Side-chain replacements in a nanobody against arsenate reductase

A protein surface that mixes exposed aromatic and aliphatic side chains with backbone polar groups and scattered charges is awkward to cover. A binder has to bury the nonpolar parts without crowding them or leaving polar groups stripped of water and unpaired. That was the problem this site on bacterial arsenate reductase posed for a nanobody.

Target sequence: MTCGKTREFLAQKGITAKTIIDARKERFGAEAALKLTEEVSEVIAAKGKKVVRFNLAKDKPSRDDLLAVLMGPSGNLRAPTLRKGKKLLVGFEPTAYAEVLG

Starting nanobody: EVQLVESGGGLVKPGGSLRLSCAASGFTISDYISFWFRQAPGKEREFVSAINSGGRTKYADSVKGRFTISRDNAKNSLYLQMNSLRAEDTAVYYCVTLIPEGLLNNPYWGQGTLVTVSS

In silico complex, binder last:
């Protein structure tokens, strides 16, 4: 009884765990990314050839505005992401990196 | 532990060439995005070049066509080949690698190597 239930549970856990991990990965991506913006005053995002900058207190971007610059096509936070002090850099843009790392 | 050590800097005449090396230890250099930055005396640090884990490269406009970033995975090292050097290329050159810690990438810096381009 215990061995059979354990094996069935592990098999179901394997399939369910992969599904849960995938769903949590996507949920954590957006939720975790938004939580990072609560810790900073400025978000600087590379978007195509342009740089999008939000001063969070002045511009007061919506949740959708933030997610549009934070998230990649996989539903995860775009890489690379760097925080320096109260600035969050999302994606790679050389001028923004020189400004923040300089 | 994580360490980056630059070498290959020195004095060179305008039009000359140098090859900078950056030896990585404590991690695999090819797994992450790496950069060369430089800082001239009295000036702010500026971006020179980048190479990502997939091998795609980017260059500052001021060095494009003259500088080449590369890496050697067997030696766990990053390189910057600098050709047609000019006086304005005089700077301390740093290699930098972004290593993920959770959702954020943390920069790890070498100590720098001095390049002087002078007659």
């Amino acid at each position: 009884m215990t061995c059979g239930k354990t094996r069935e549970f592990l098999a179901q856990k394997g399939i369910t765990a992969k599904t849960i991990i995938d769903a949590r990965k996507e949920r954590f991506g957006a939720e975790a990314a938004l939580k990072l913006t609560e810790e900073v005053s400025e978000v600087i995002a590379a978007k195509g050839k342009k740089v999008v900058r939000f001063n969070l207190a002045k511009d007061k971007p919506s949740r959708d505005d933030l997610l549009a610059v934070l998230m990649g096509p996989s539903g995860n936070l775009r890489a690379p992401t760097l925080r320096k002090g109260k600035k969050l850099l999302v994606g790679f843009e050389p001028t923004a990196y020189a400004e923040v790392l300089g | 532990e994580v360490q980056l050590v630059e070498s290959g800097g020195g004095l060179v005449k305008p039009g000359g060439s140098l090859r900078l090396s950056c030896a990585a230890s404590g991690f695999t250099i090819s797994d992450y995005i790496s950069f060369w930055f430089r800082q001239a005396p009295g000036k702010e640090r500026e971006f020179v070049s980048a190479i990502n884990s997939g091998g795609r490269t980017k260059y500052a406009d001021s060095v494009k066509g003259r500088f080449t970033i590369s890496r050697d995975n067997a030696k766990n090292s990053l390189y910057l080949q600098m050709n047609s050097l000019r006086a304005e290329d005089t700077a301390v050159y740093y290699c930098v690698t972004l290593i993920p810690e959770g959702l954020l990438n943390n920069p790890y810096w070498g100590q720098g190597t001095l390049v002087t381009v002078s007659s």

All structures were computer models, and the effects on binding were predicted from them rather than measured. Each mutant was made from and compared with the reference, the best design up to that point. Numbering runs sequentially along each chain and follows no antibody scheme.

In the starting model, the nanobody's Ile33, Phe35, Phe47, Ala50 and Lys58 gathered around target Phe92, while framework residues covered target Ala98 and Leu101. CDR3 lay along target Pro80 to Arg83 and reached the helix carrying target Leu36.

L104A, in CDR3, weakened the modelled interaction. The leucine had rested against target Leu36, Thr81 and Arg83, between a helix and a strand. The mutant could not be placed reliably, but a methyl group would probably leave much of that space empty.

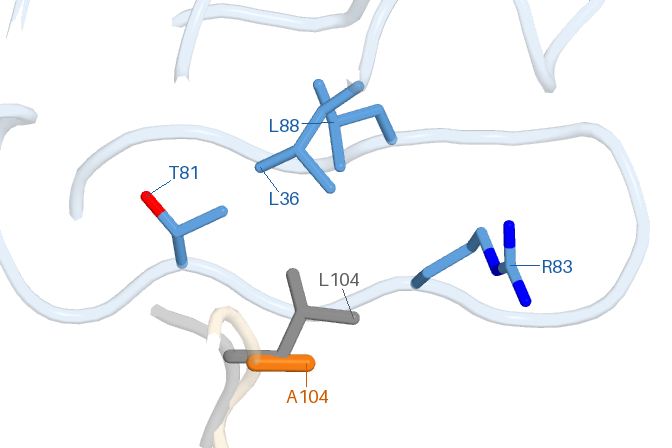
L104A overlaid on the reference pose near target Leu36, Thr81 and Arg83, with the old side chain gray, the new one orange and target residues blue. The close-ups each come from a single predicted structure, whose polar contacts are dashed; only those that persist from model to model count as bonds in the text.

Next door, L103R also gave a weaker predicted interaction. Leu103 had touched Ala32 and Leu36 on the target helix. No dependable pose emerged for the arginine, whose charge was presumably a poor match for those nonpolar side chains.

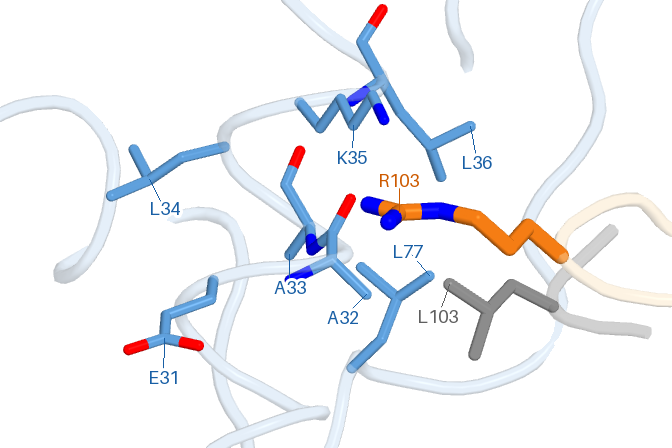
L103R overlaid on the reference pose beside target Ala32, Leu36 and Leu77.

With T57I/L104I, the modelled interaction weakened and the binding geometry became uncertain. Thr57 in CDR2 had made no consistent contact, so suspicion fell on position 104, where branching nearer the backbone might fit less well against target Leu36 and Thr81. Neither replacement was tested alone.

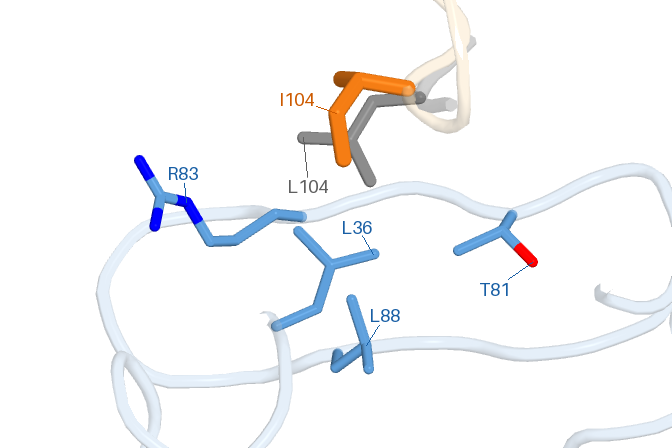
L104I overlaid on the reference pose among target Leu36, Thr81, Arg83 and Leu88.

F35W, in CDR1, made the computed interaction weaker. The phenyl ring had met target Phe92 and Tyr97. An indole may have been too large for this aromatic cluster, although there was no trustworthy model of the mutant to confirm crowding.

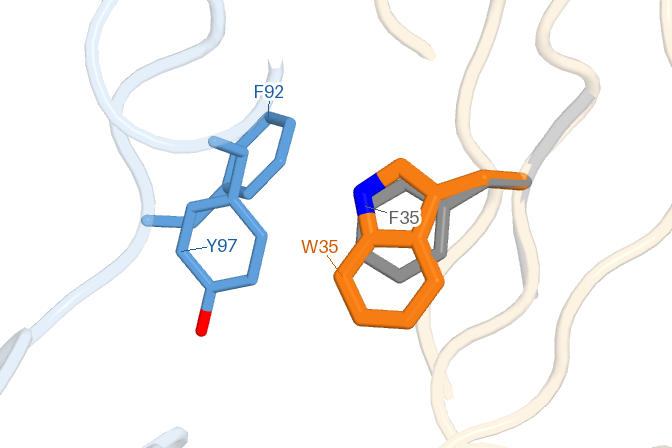
F35W overlaid on the reference pose next to target Phe92 and Tyr97.

The modelled interaction was weaker for L104H/N105D. Asn105 had lain against target Pro80 and Thr81, hydrogen bonding to the Thr81 backbone through both its main chain and its side chain. Aspartate lacks the amide donor and adds a charge, while histidine brings polarity to the space Leu104 had filled. Either could have been costly, and the mutant's pose was unresolved.

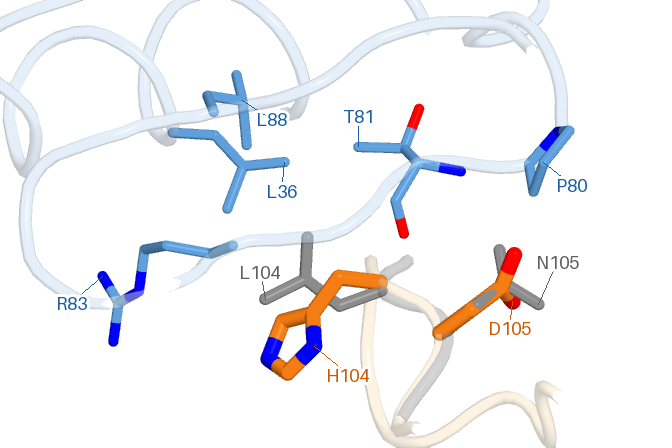
L104H/N105D overlaid on the reference pose with target Leu36, Pro80, Thr81 and Arg83.

F35M/K58F made the modelled interaction much stronger, and this mutant became the reference. In CDR2, Lys58 had touched only target Phe92, whereas Phe58 also reached Pro94. Met35 kept the contact with target Phe92 and gave up Tyr97. A ring against phenylalanine and proline plausibly buries nonpolar surface better than lysine does, and flexible methionine may have eased the fit nearby, but their shares of the gain could not be separated.

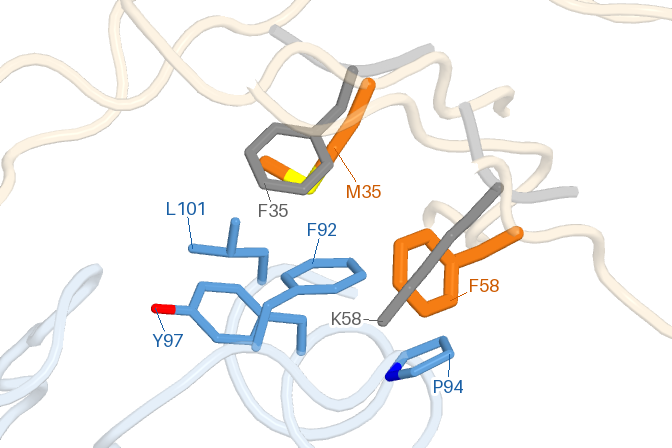
F35M/K58F with target Phe92, Pro94, Tyr97 and Leu101.

On that background, F58I weakened the predicted interaction. Isoleucine still touched target Phe92 and Pro94, but the nanobody sat differently. Being hydrophobic was apparently not enough at this position, perhaps because a branched chain cannot offer the flat face of a ring.

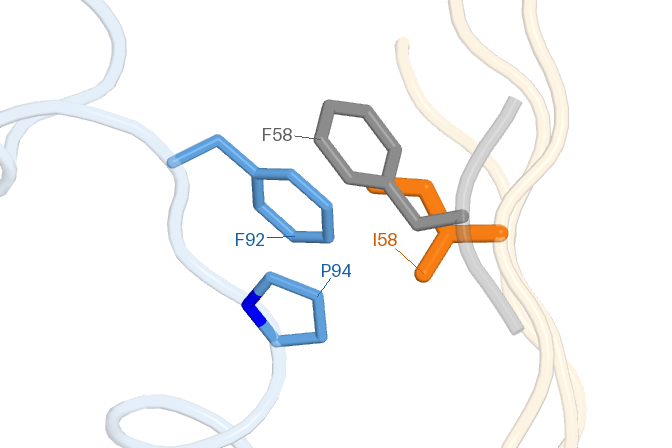
F58I beside target Phe92 and Pro94.

I33Y/N105L left the modelled interaction much weaker. In the reference, Ile33 touched target Pro80 and Phe92, and Asn105 hydrogen bonded to the backbone of target Thr81. Tyrosine may have overfilled the first site, and leucine cannot make a side-chain hydrogen bond at the second. Without a reliable pose, the loss could not be assigned to either.

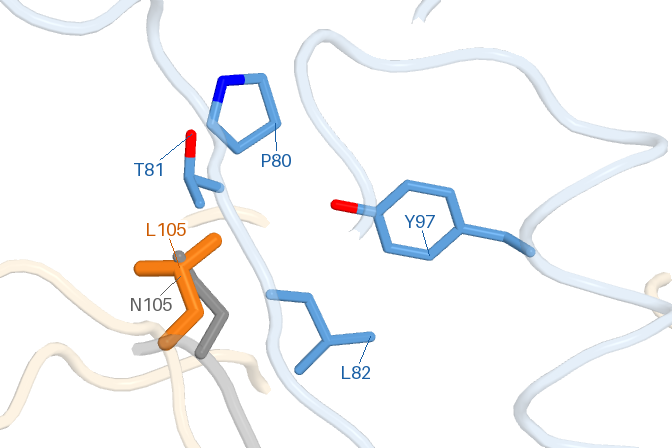
N105L with target Pro80, Thr81, Leu82 and Tyr97.

I33V strengthened the modelled interaction and was carried forward. Valine, one carbon smaller, retained the contacts with target Pro80 and Phe92, and the nanobody's Met35 now reached target Leu101. Trimming the side chain may have let the surrounding surfaces settle together.

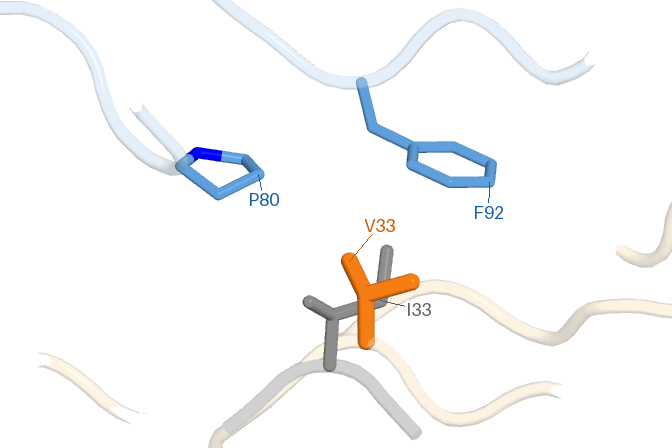
I33V beside target Pro80 and Phe92.

With V33L/P107L, the computed interaction became much weaker, and no convincing placement was found. Val33 had fitted against target Pro80 and Phe92, and Pro107 against target Leu82 and Leu101. Leucine added bulk at position 33 and removed proline's backbone restraint at 107, so crowding, a looser CDR3 or both could have been responsible.

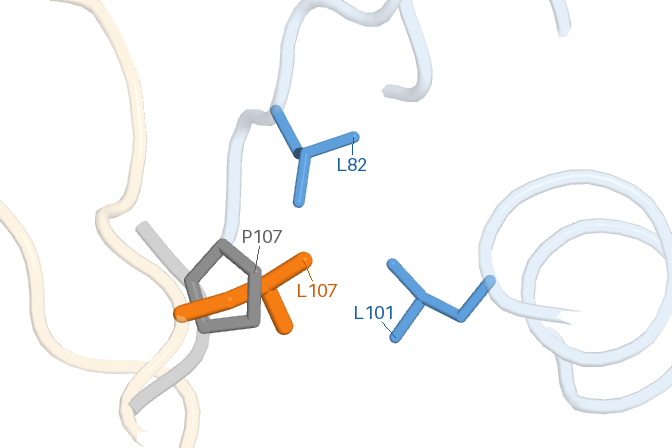
P107L overlaid on the reference pose near target Leu82 and Leu101.

L103M/N105Y gave a stronger modelled interaction and became the reference. Met103 kept target Ala32 and Leu36 and added Phe28. Tyr105 gave up asparagine's side-chain hydrogen bond but preserved the main-chain one to target Thr81, and it covered target Ala79 as well as Pro80. Farther away, the nanobody's Val2 met target Ile15, and its Arg45 came up against target Lys5, bringing like charges together.

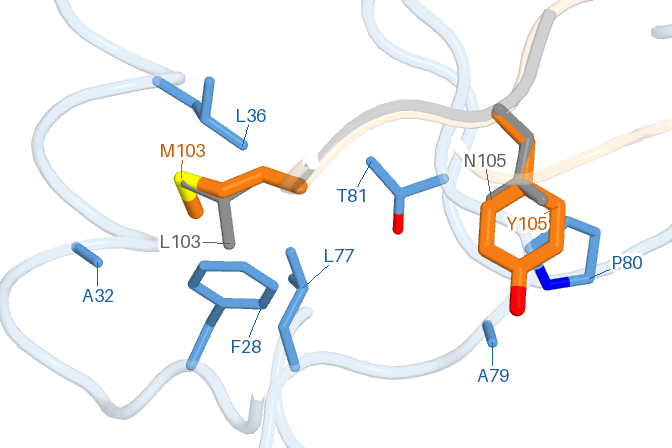
L103M/N105Y, with the earlier nanobody overlaid on the new pose, near target Phe28, Ala32, Leu36, Ala79, Pro80 and Thr81.

The reversion Y105N weakened the predicted interaction. Asparagine recovered its side-chain hydrogen bond to the backbone of target Thr81 but lost Ala79, and a new contact between the nanobody's Met103 and target Leu77 did not compensate. This isolated a contribution from tyrosine and suggested that covering the target loop was worth more than the extra hydrogen bond.

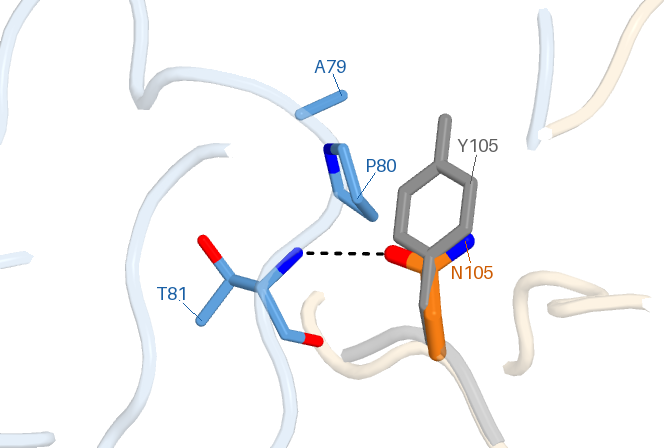
Y105N alongside target Ala79, Pro80 and Thr81.

I99Y, in CDR3, left the modelled interaction essentially unchanged and was not kept. Ile99 had touched target Ile20, whereas tyrosine found no lasting partner. The nanobody shifted, its Val2 leaving target Ile15 and Ile20 and its Asp31 losing a salt bridge to target Arg24. The contacts did not explain why these losses cost so little, unless this edge of the interface contributed only modestly.

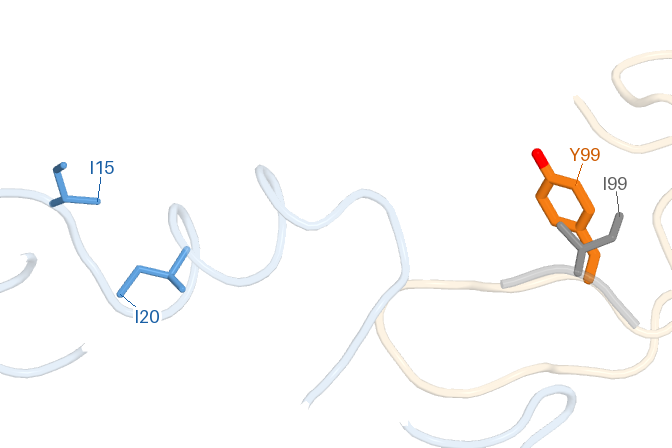
I99Y near target Ile15 and Ile20.

After F58Y, the computed interaction was about as strong as before, and the reference retained phenylalanine. Both rings contacted target Phe92 and Pro94. Taken with the isoleucine result, this pointed to the aromatic ring as the useful feature, with the hydroxyl merely tolerated.

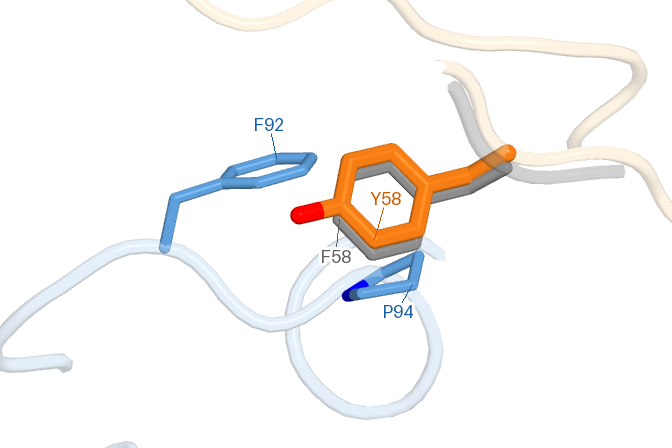
F58Y beside target Phe92 and Pro94.

The reversion M103L made little difference to the modelled interaction, so methionine stayed. Leucine also reached target Phe28 and Leu36, exchanging Ala32 for Leu77. Elsewhere, the nanobody's Val2 lost touch with target Ile20, as did its Arg45 with target Lys5. Either nonpolar chain seemed to serve at 103, which implied that the earlier gain from L103M/N105Y came mainly from the tyrosine.

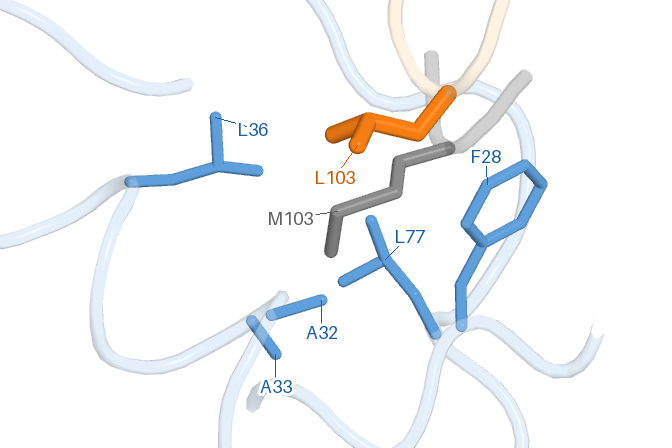
M103L among target Phe28, Ala32, Leu36 and Leu77.

P100V/L104V made the modelled interaction much weaker. Val104 still touched target Leu36 and Thr81 but fell short of Leu82 and Arg83, which leucine had reached. Val100 kept proline's contact with target Ala23 and added Arg24. The nanobody's Tyr105 gained packing against target Thr81, while its Val2 and Arg45 drew away from target Ile20 and Lys5, respectively. Poorer filling at 104 would agree with L104A, although losing a proline may also have loosened CDR3.

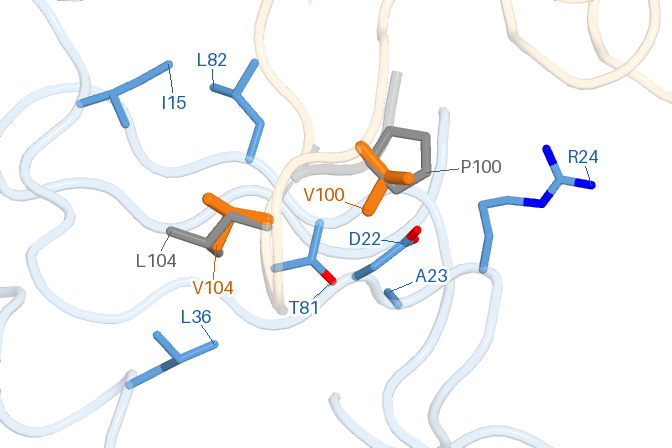
P100V/L104V with target Ala23, Arg24, Leu36, Thr81 and Leu82.

The best design of the series was I33V/F35M/K58F/L103M/N105Y. Its modelled interaction was much stronger than that of the starting nanobody, and its interface was predicted with confidence.

Final nanobody: EVQLVESGGGLVKPGGSLRLSCAASGFTISDYVSMWFRQAPGKEREFVSAINSGGRTFYADSVKGRFTISRDNAKNSLYLQMNSLRAEDTAVYYCVTLIPEGMLYNPYWGQGTLVTVSS

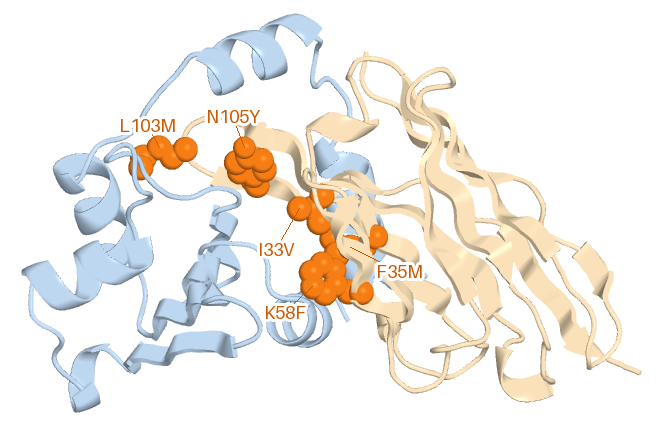
The whole final complex, with the target pale blue, the nanobody pale orange and the side chains that differ from the start as orange spheres.

Overall, the predictions favored a closely fitted nonpolar surface around target Pro80, Phe92 and Pro94. On the nanobody, that meant a small valine at 33 and an aromatic ring, phenylalanine or tyrosine, at 58, accompanied by methionine at 35, whose own contribution was never isolated. In CDR3 they favored leucine or methionine at 103 against the target helix, leucine at 104 between helix and strand, and tyrosine at 105 covering target Ala79 and Pro80 while its backbone paired with target Thr81. The nanobody's Phe37, Phe47, Leu98 and Trp109 covered the target helix from Pro94 to Leu101, but were never varied.

The predictions argued against arginine at nanobody position 103, alanine at 104, tryptophan at 35 and isoleucine at 58. Other departures from Leu104, leucine or tyrosine at 33, aspartate or leucine at 105, and loss of Pro100 or Pro107 also looked best avoided, though that evidence came only from paired replacements.